Designing a minibinder against ribosomal protein L7ae

The surface covered by this binder was a mostly helical patch on the 50S ribosomal protein L7ae from a Clostridiales bacterium. Leucines and small alanines made up much of its middle, with charged side chains around the edge. All structures and outcomes described here were computed, and none came from a laboratory measurement.

The target sequence was: MPHPGRSLPKPGTGTDPMNRKRLIQALGLAQKAGAVIKGNEGVHDAVRQGKAKLVLLADNASDGSKKKLLTACAYYQIEIQTISLTKEELAAVLGSKTVCAAIALKNHEILKLIKKNLLFCPSYADK

The starting minibinder, 73 residues long, was: YRAFFRLLFRIYAEFGDELGDEDIDELYRAFYYYDRYDETGDEEDRRRAMRALEALLRRLEKEKGIDVADLFD

Here is the predicted structure of the unmutated complex.
């Protein structure tokens, strides 16, 4: 028997659409404000130069990209986390023509809001 | 040239925990219209962005007790 009504989304799931919307919005605004460095090479350079305050990896970043950036962030003591966006989704949010496996955030102020919106994504902060 | 986006960024970064969903939506309305103004030069979009920002700042002052003048440093 087909159900005539529609069920509302269930609360308490691991990926709330509002939190994902807010993460996308926060990243877009940060990009327009000049607070984002994008791309594996740019992120690596920012980490080495002390300009990166947080590095975010797409959830489908390649193992090679992860290893290179994890090594650099460990050496320079920069926090690095995986986010619940694919590299294609990151590129779209940032207006990039090519896929974007990683970004760096340049400002401590945005870290609080980005981390709040990452509640449904495991933290990968390994010392 | 990026002063408007940096102001919105600062509001969101500094006071985002205190903003309700309506306040965040107003912030992103200001962002949307100013971004379109920046691309097209349509002065009506600049006015829409400014009205949205002013409404947000008024609510922050009235409802949260935030001295919005500190945001312009």
């Amino acid at each position: 028997m087909p159900h005539p009504g529609r069920s509302l989304p269930k609360p308490g799931t691991g990926t709330d659409p509002m939190n994902r919307k807010r993460l996308i919005q926060a990243l877009g605004l940060a990009q327009k404000a000049g607070a984002v460095i994008k791309g594996n090479e740019g992120v690596h350079d920012a980490v080495r130069q002390g300009k990166a305050k947080l590095v975010l990896l797409a959830d489908n970043a390649s193992d090679g990209s992860k290893k290179k950036l994890l090594t650099a962030c460990a050496y320079y003591q920069i926090e690095i986390q995986t986010i619940s966006l694919t590299k294609e989704e990151l590129a779209a949010v940032l207006g990039s023509k090519t896929v974007c496996a990683a970004i760096a955030l340049k400002n401590h102020e945005i870290l609080k809001l980005i981390k709040k919106n990452l509640l449904f994504c495991p933290s990968y902060a390994d010392k | 040239y990026r002063a408007f986006f940096r102001l919105l960024f600062r509001i969101y970064a500094e006071f985002g925990d205190e903003l309700g969903d309506e306040d965040i939506d107003e912030l992103y309305r200001a962002f949307y219209y100013y971004d379109r103004y920046d691309e097209t030069g349509d002065e009506e979009d600049r006015r829409r962005a400014m009205r949205a920002l002013e409404a947000l700042l008024r609510r922050l002052e009235k409802e949260k007790g935030i001295d919005v003048a500190d945001l312009f440093d």

Two binder helices met this patch. From the first, F5, R6, L8, F9, Y12 and A13 lay against the target, around its L29 and A33 and across to its E109 and L113. From the second, I24, Y28 and F31 followed the target helix from R22 to K32. The binder's D21 and D25 formed salt bridges with target R22, and its D35 with target K32. In each round, a script made swaps in the parent sequence, meaning the best design up to that point.

Round 1 tried F31L in the second helix, and predicted binding was greatly reduced. The phenylalanine had rested on target G28, L29 and K32, whereas the leucine variant could not be placed on the target with confidence. A glycine leaves a helix surface exposed, and a broad ring may cover that spot better than a shorter, branched side chain.

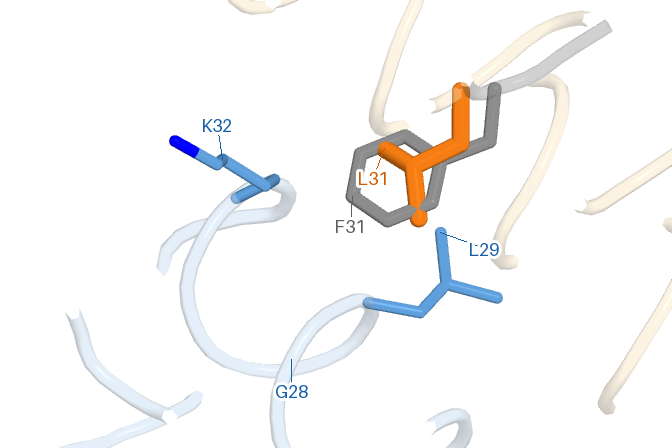
F31L is shown beside target G28, L29 and K32, with the old side chain in gray, the new one in orange and target residues in blue. These views use one predicted model apiece and draw its polar contacts as dashes; the text counts only contacts that most of the models share.

Round 2 combined L27I and D35G, both in the second helix, and the modelled interaction got much weaker. Binder L27 had only grazed target L29, while D35 had paired with target K32. No reliable binding arrangement emerged. Glycine removes the charge and tends to loosen a helix, but its effect could not be separated from that of the isoleucine.

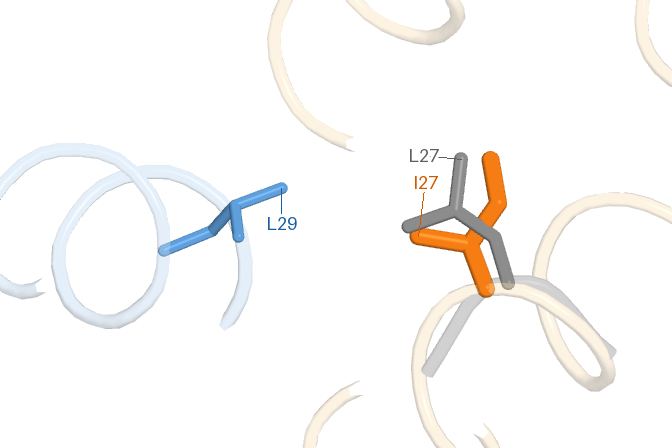
L27I is shown near target L29, with the variant laid onto the earlier design's pose.

In round 3, D35K alone was far inferior by the score. The swap replaced the acidic partner of target K32 with another positive charge, and the binder's position became uncertain. Exchanging attraction for repulsion was the likely cause.

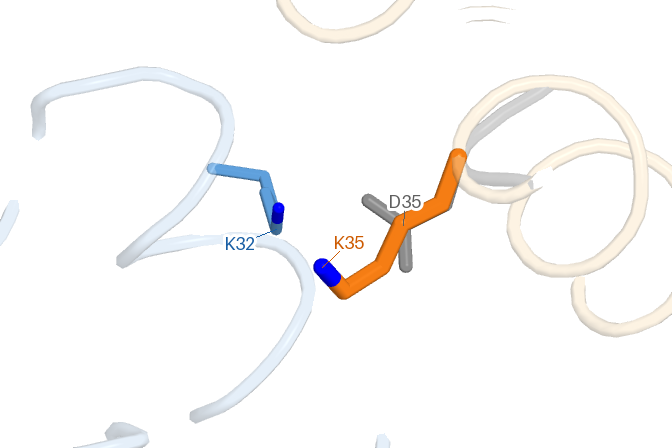
D35K appears with target K32, the variant superimposed on the earlier design's pose.

Round 4 made F9S in the first helix, which sharply reduced predicted binding. The ring had nestled among target L29, A30, A33, A35, N107 and I110. Small, polar serine presumably could not fill this largely nonpolar hollow, and the variant gave no dependable model of the complex.

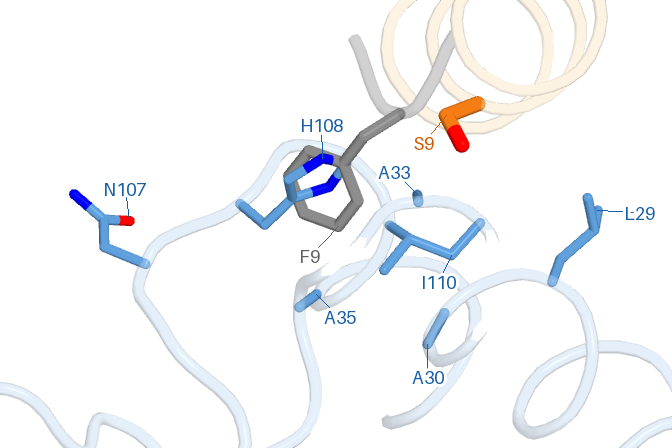
F9S is drawn among target L29, A30, A33, A35, N107, H108 and I110.

Round 5 paired I24L with Y28F in the second helix, and the modelled interaction got stronger. Leucine lay against target R22, as isoleucine had. The tyrosine had touched target Q25 and hydrogen-bonded to the backbone of Q25 and A26; phenylalanine gave up that bonding and settled against Q25, A26 and L29. Binder Y12 also gained contact with target I110. Better nonpolar packing may have outweighed the lost hydroxyl, though neither swap could be credited alone. Both entered the parent sequence.

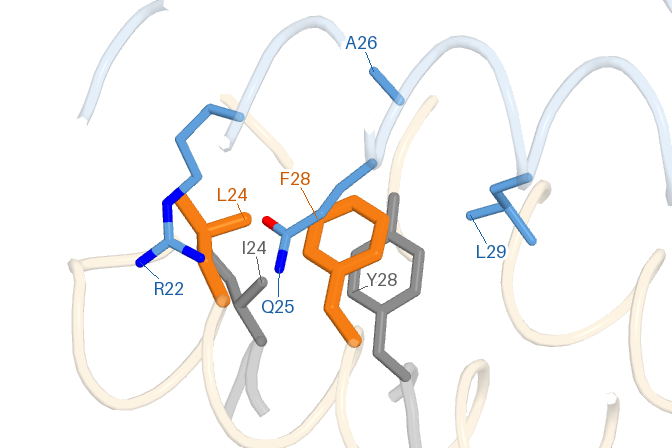
Y28F and I24L are shown with target R22, Q25, A26 and L29.

With F31R in round 6, predicted binding fell steeply. Arginine kept the contact with target G28 but lost those with L29 and K32, and it brought positive charge toward that lysine. Together with the earlier leucine result, this suggested that the site favored an aromatic ring.

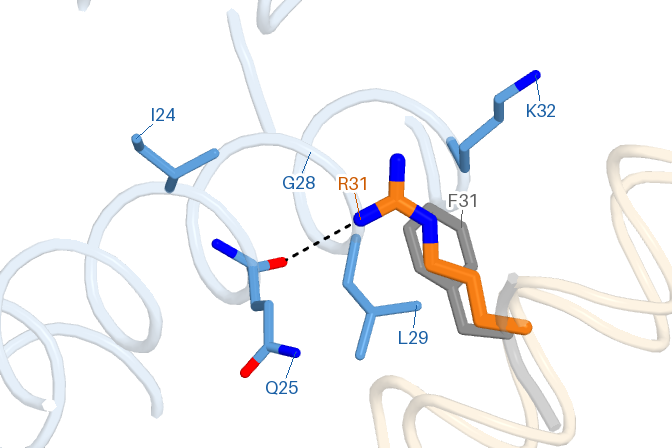
F31R is shown against the target's I24, Q25, G28, L29 and K32.

Round 7 introduced L24F and L27N, a pair far inferior to the parent sequence by the score. Binder L24 had leaned on target R22, and L27 had lightly brushed target L29. The variant had no trustworthy placement, so crowding by the ring and the cost of replacing a leucine with a polar residue both remained possible explanations.

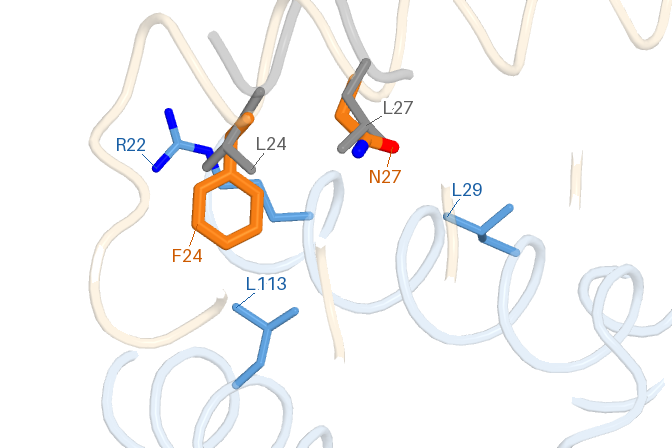
L24F and L27N appear with target R22, L29 and L113.

Round 8 made R2Q, in the loop at the binder's amino terminus, and predicted binding was improved. The arginine had made only glancing contact with target K32 and G34, and glutamine made no consistent contact at all. Removing a positive charge near K32 might have helped, but the contacts themselves did not explain the gain. The swap was carried forward.

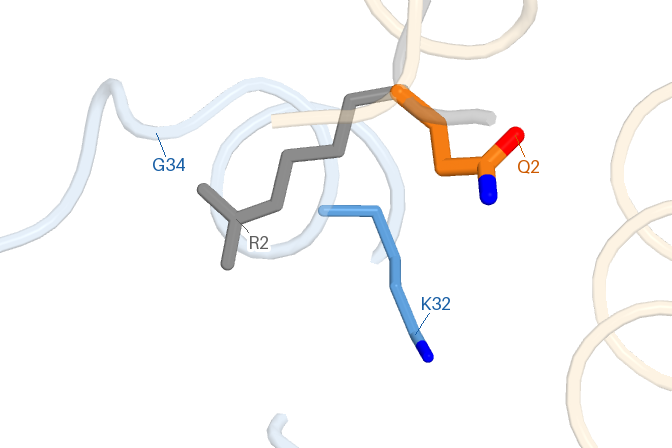
R2Q is drawn with target K32 and G34.

In round 9, G16I in the first helix came with D35W in the second, and the modelled interaction became much weaker. Where glycine had hardly reached target L113, isoleucine touched both K112 and L113. Tryptophan lay against target K32 in place of the salt bridge, and binder F28 lost contact with target A26. The new packing apparently could not make up for these losses, although either swap could have done harm.

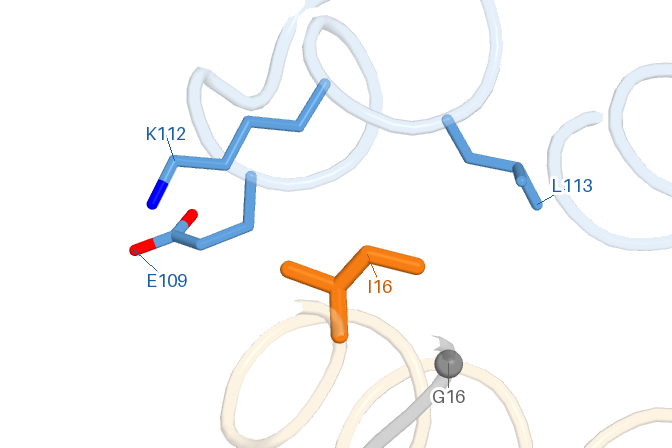
G16I is shown beside target E109, K112 and L113.

A13V, in the first helix, was the swap in round 10, and it was superior by the score. Alanine had sat against target E109, whereas valine only skimmed E109 and L113, and binder D17 lost a salt bridge to target K116. These contacts offered no clear reason for the improvement. Valine joined the parent sequence.

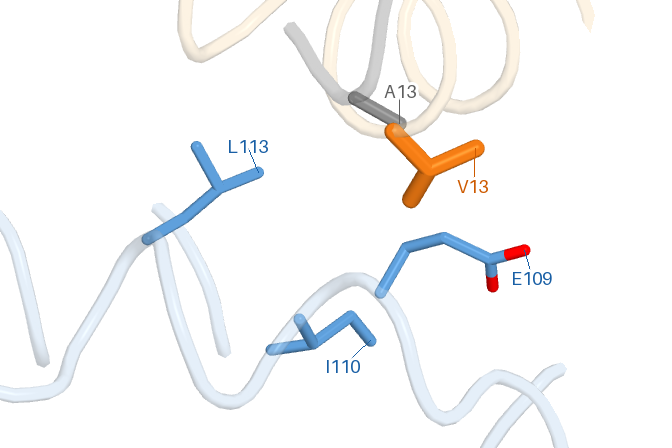
A13V appears with target E109, I110 and L113.

Round 11 tried F5Y in the first helix and left predicted binding essentially unchanged. Tyrosine preserved the contact with target K32 and added one with A33. The site seemed to accommodate a hydroxyl without benefiting from it, and the parent sequence kept phenylalanine.

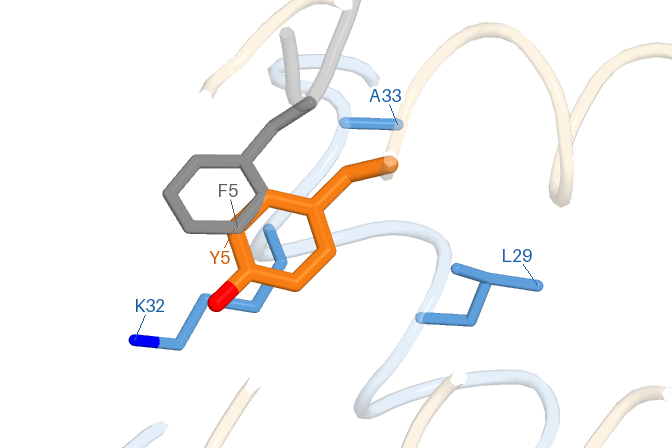
F5Y is shown next to target L29, K32 and A33.

Round 12 brought L24R and D38E into the second helix, and predicted binding was greatly reduced. The new arginine still lay against target R22, but now two positive charges were close together. Binder D21 lost its backbone hydrogen bond with R22, D25 lost its salt bridge to it, and F28 came away from target A26. Position 38 scarcely reached target K32 with either acid. Repulsion at R22 was therefore the likelier cause, though it was not tested alone.

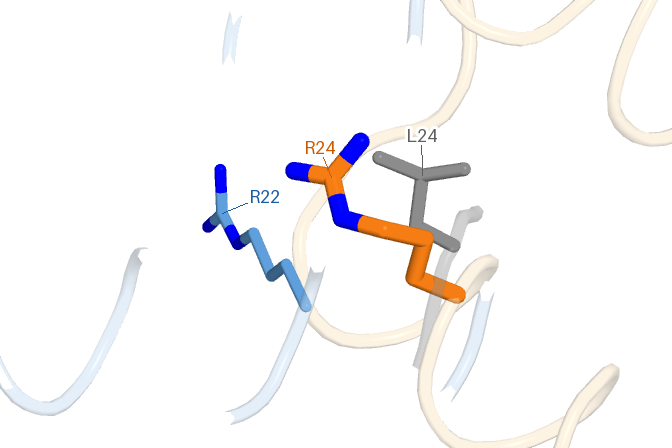
L24R is drawn beside target R22.

The modelled interaction also got much weaker in round 13, with L8E and F9N in the first helix. Binder L8 had covered target L29, and F9 had occupied the neighboring hollow around target A30, A33 and A35. With a charged and a polar side chain in their places, no convincing complex was predicted. Both groups would probably be costly to bury against this surface.

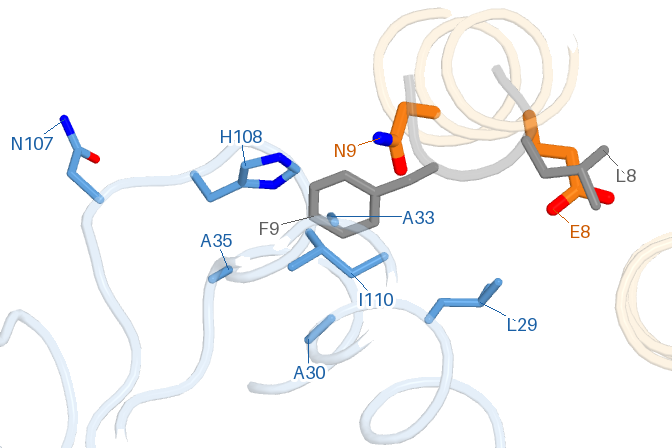
F9N and L8E are shown among target L29, A30, A33, A35, N107, H108 and I110.

Round 14 joined R6M in the first helix to F28V in the second, and the result was far inferior by the score. Binder R6 had rested on target A33, while F28 had spanned target Q25, A26 and L29. The variant could not be positioned reliably. Valine was plausibly too short to replace the ring, but the methionine may have contributed too.

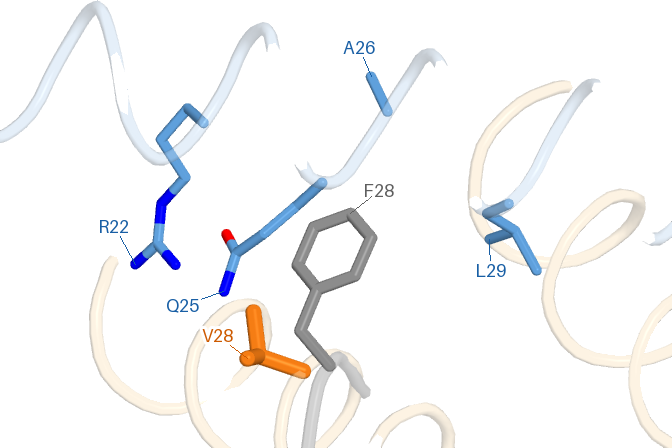
F28V appears with target R22, Q25, A26 and L29, the variant laid onto the earlier design's pose.

In round 15, L24E reduced predicted binding. In place of leucine's packing against target R22, glutamate made salt bridges to R22 and K116, and binder F28 also reached R22. However, binder D21 lost both its salt bridge and its backbone hydrogen bond with that arginine. The new acid may have competed for a partner that was already well served, a reminder that one salt bridge can come at the expense of another.

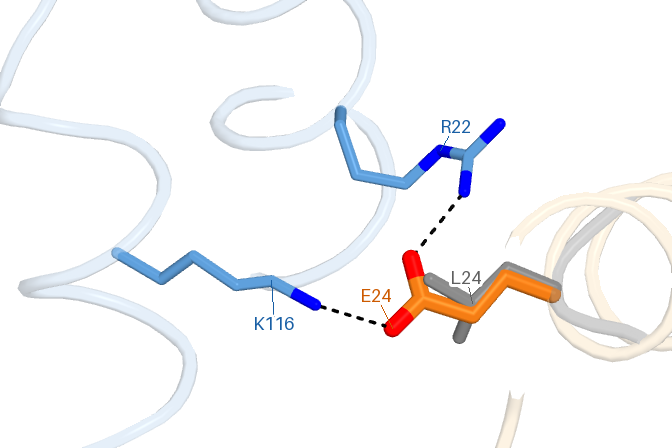
L24E is shown with target R22 and K116.

Round 16 tested F5L with D25G, one in each interface helix, and the modelled interaction weakened greatly. The swaps removed a ring that had lain on target K32 and an acid that had paired with target R22, leaving the binding geometry uncertain. Either loss, or the flexibility of glycine within a helix, could have been responsible.

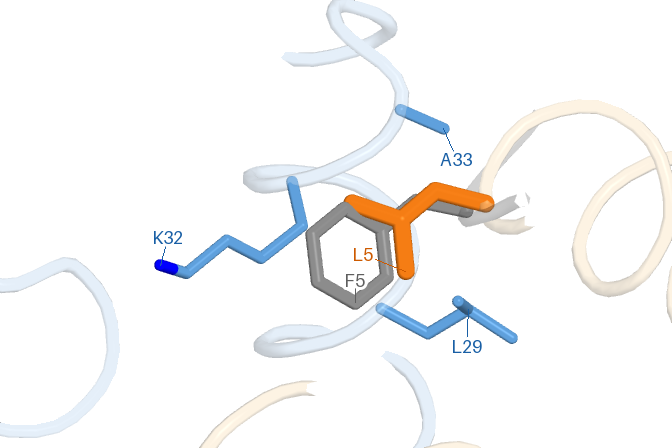
F5L is drawn with target L29, K32 and A33, the variant superimposed on the earlier design's pose.

F9L, in round 17, was inferior by the score. Leucine retained contact with target L29, A30 and A33 and picked up I110, but it no longer reached A35 and N107 in the target's loops. Binder F5 gained contacts with target L29 and A33, and V13 with target E109. The setback was smaller than with serine, suggesting that a nonpolar side chain did part of the job and the full ring did it better.

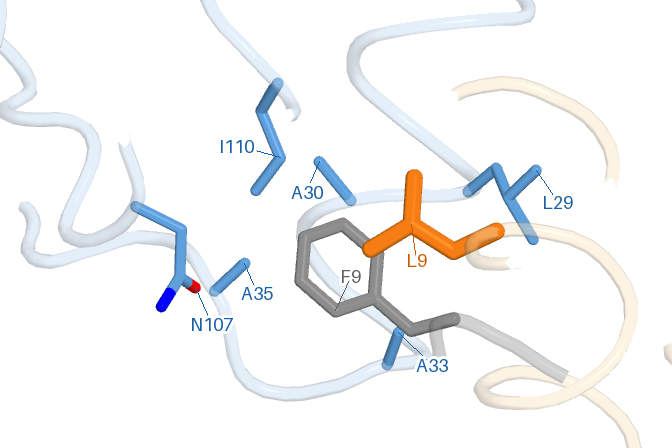
F9L appears among target L29, A30, A33, A35, N107 and I110.

Round 18 combined G16S and D25R, and the modelled interaction got weaker. Serine made firmer contact with target L113 than glycine had, but arginine only brushed target R22, where aspartate had formed a salt bridge. Binder D21 also lost its backbone hydrogen bond with R22, while Y12 gained contact with target L29 and V13 with target E109. Disruption around R22 seemed the more probable cause, although the serine could not be excluded.

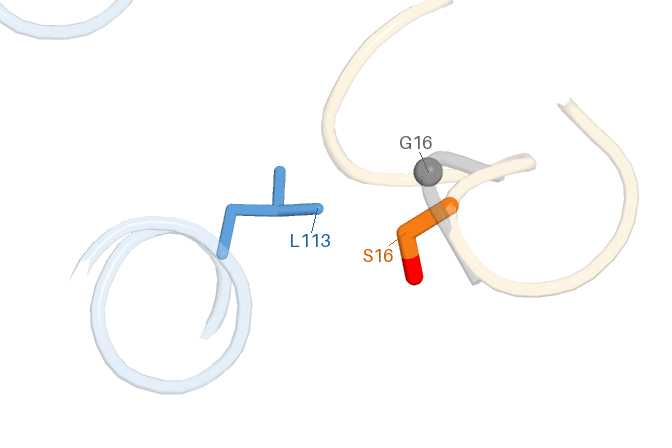
G16S is shown beside target L113.

Round 19 made Y1W in the terminal loop and D35A in the second helix, and predicted binding dropped a long way. Binder Y1 had been in faint contact with target K32 and A33, and D35 had bridged to K32; neither replacement stayed in touch with the target. Binder Y12 and V13 again picked up target L29 and E109, respectively. Loss of the salt bridge would fit every other result at position 35, though the tryptophan's share was unknown.

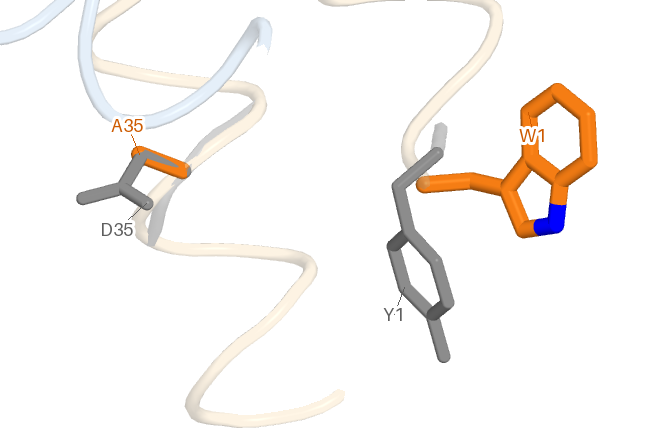
Y1W and D35A are shown with the old binder laid onto the new pose and no target residue close enough to draw.

The best design overall was the parent sequence established in round 10, carrying R2Q, A13V, I24L and Y28F. It was far superior to the starting design by the score, and its interface was predicted with confidence.

Its sequence was: YQAFFRLLFRIYVEFGDELGDEDLDELFRAFYYYDRYDETGDEEDRRRAMRALEALLRRLEKEKGIDVADLFD

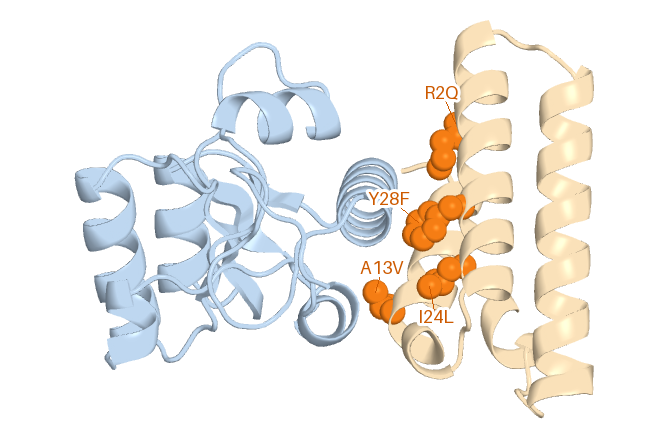
The whole final complex is shown with the target in pale blue, the binder in pale orange and the side chains that differ from the start as orange spheres.

Taken together, the predictions favored a nonpolar, ring-rich center around target L29. On the binder, that meant phenylalanine at position 9 for the hollow by target A30, A33, A35 and N107, and phenylalanine at 31 over target G28, L29 and K32. Leucine fell short at both. Binder L8 and Y12 extended this face, F28 and L24 were favored as a pair, and position 5 accepted phenylalanine or tyrosine. Glutamine at 2 and valine at 13 were also preferred, for reasons the contacts left open.

Around that center, the predictions favored acids facing the target's basic residues: binder D35 for target K32, and binder D21 and D25 for target R22. Binder D17 also paired with target K112 in the final model, although neither D17 nor D21 was ever swapped. The changes to avoid were shrinking the central rings or replacing them with polar side chains, giving up the acid at 35, placing positive charge opposite target R22 or K32, and putting a charge of either sign at binder position 24.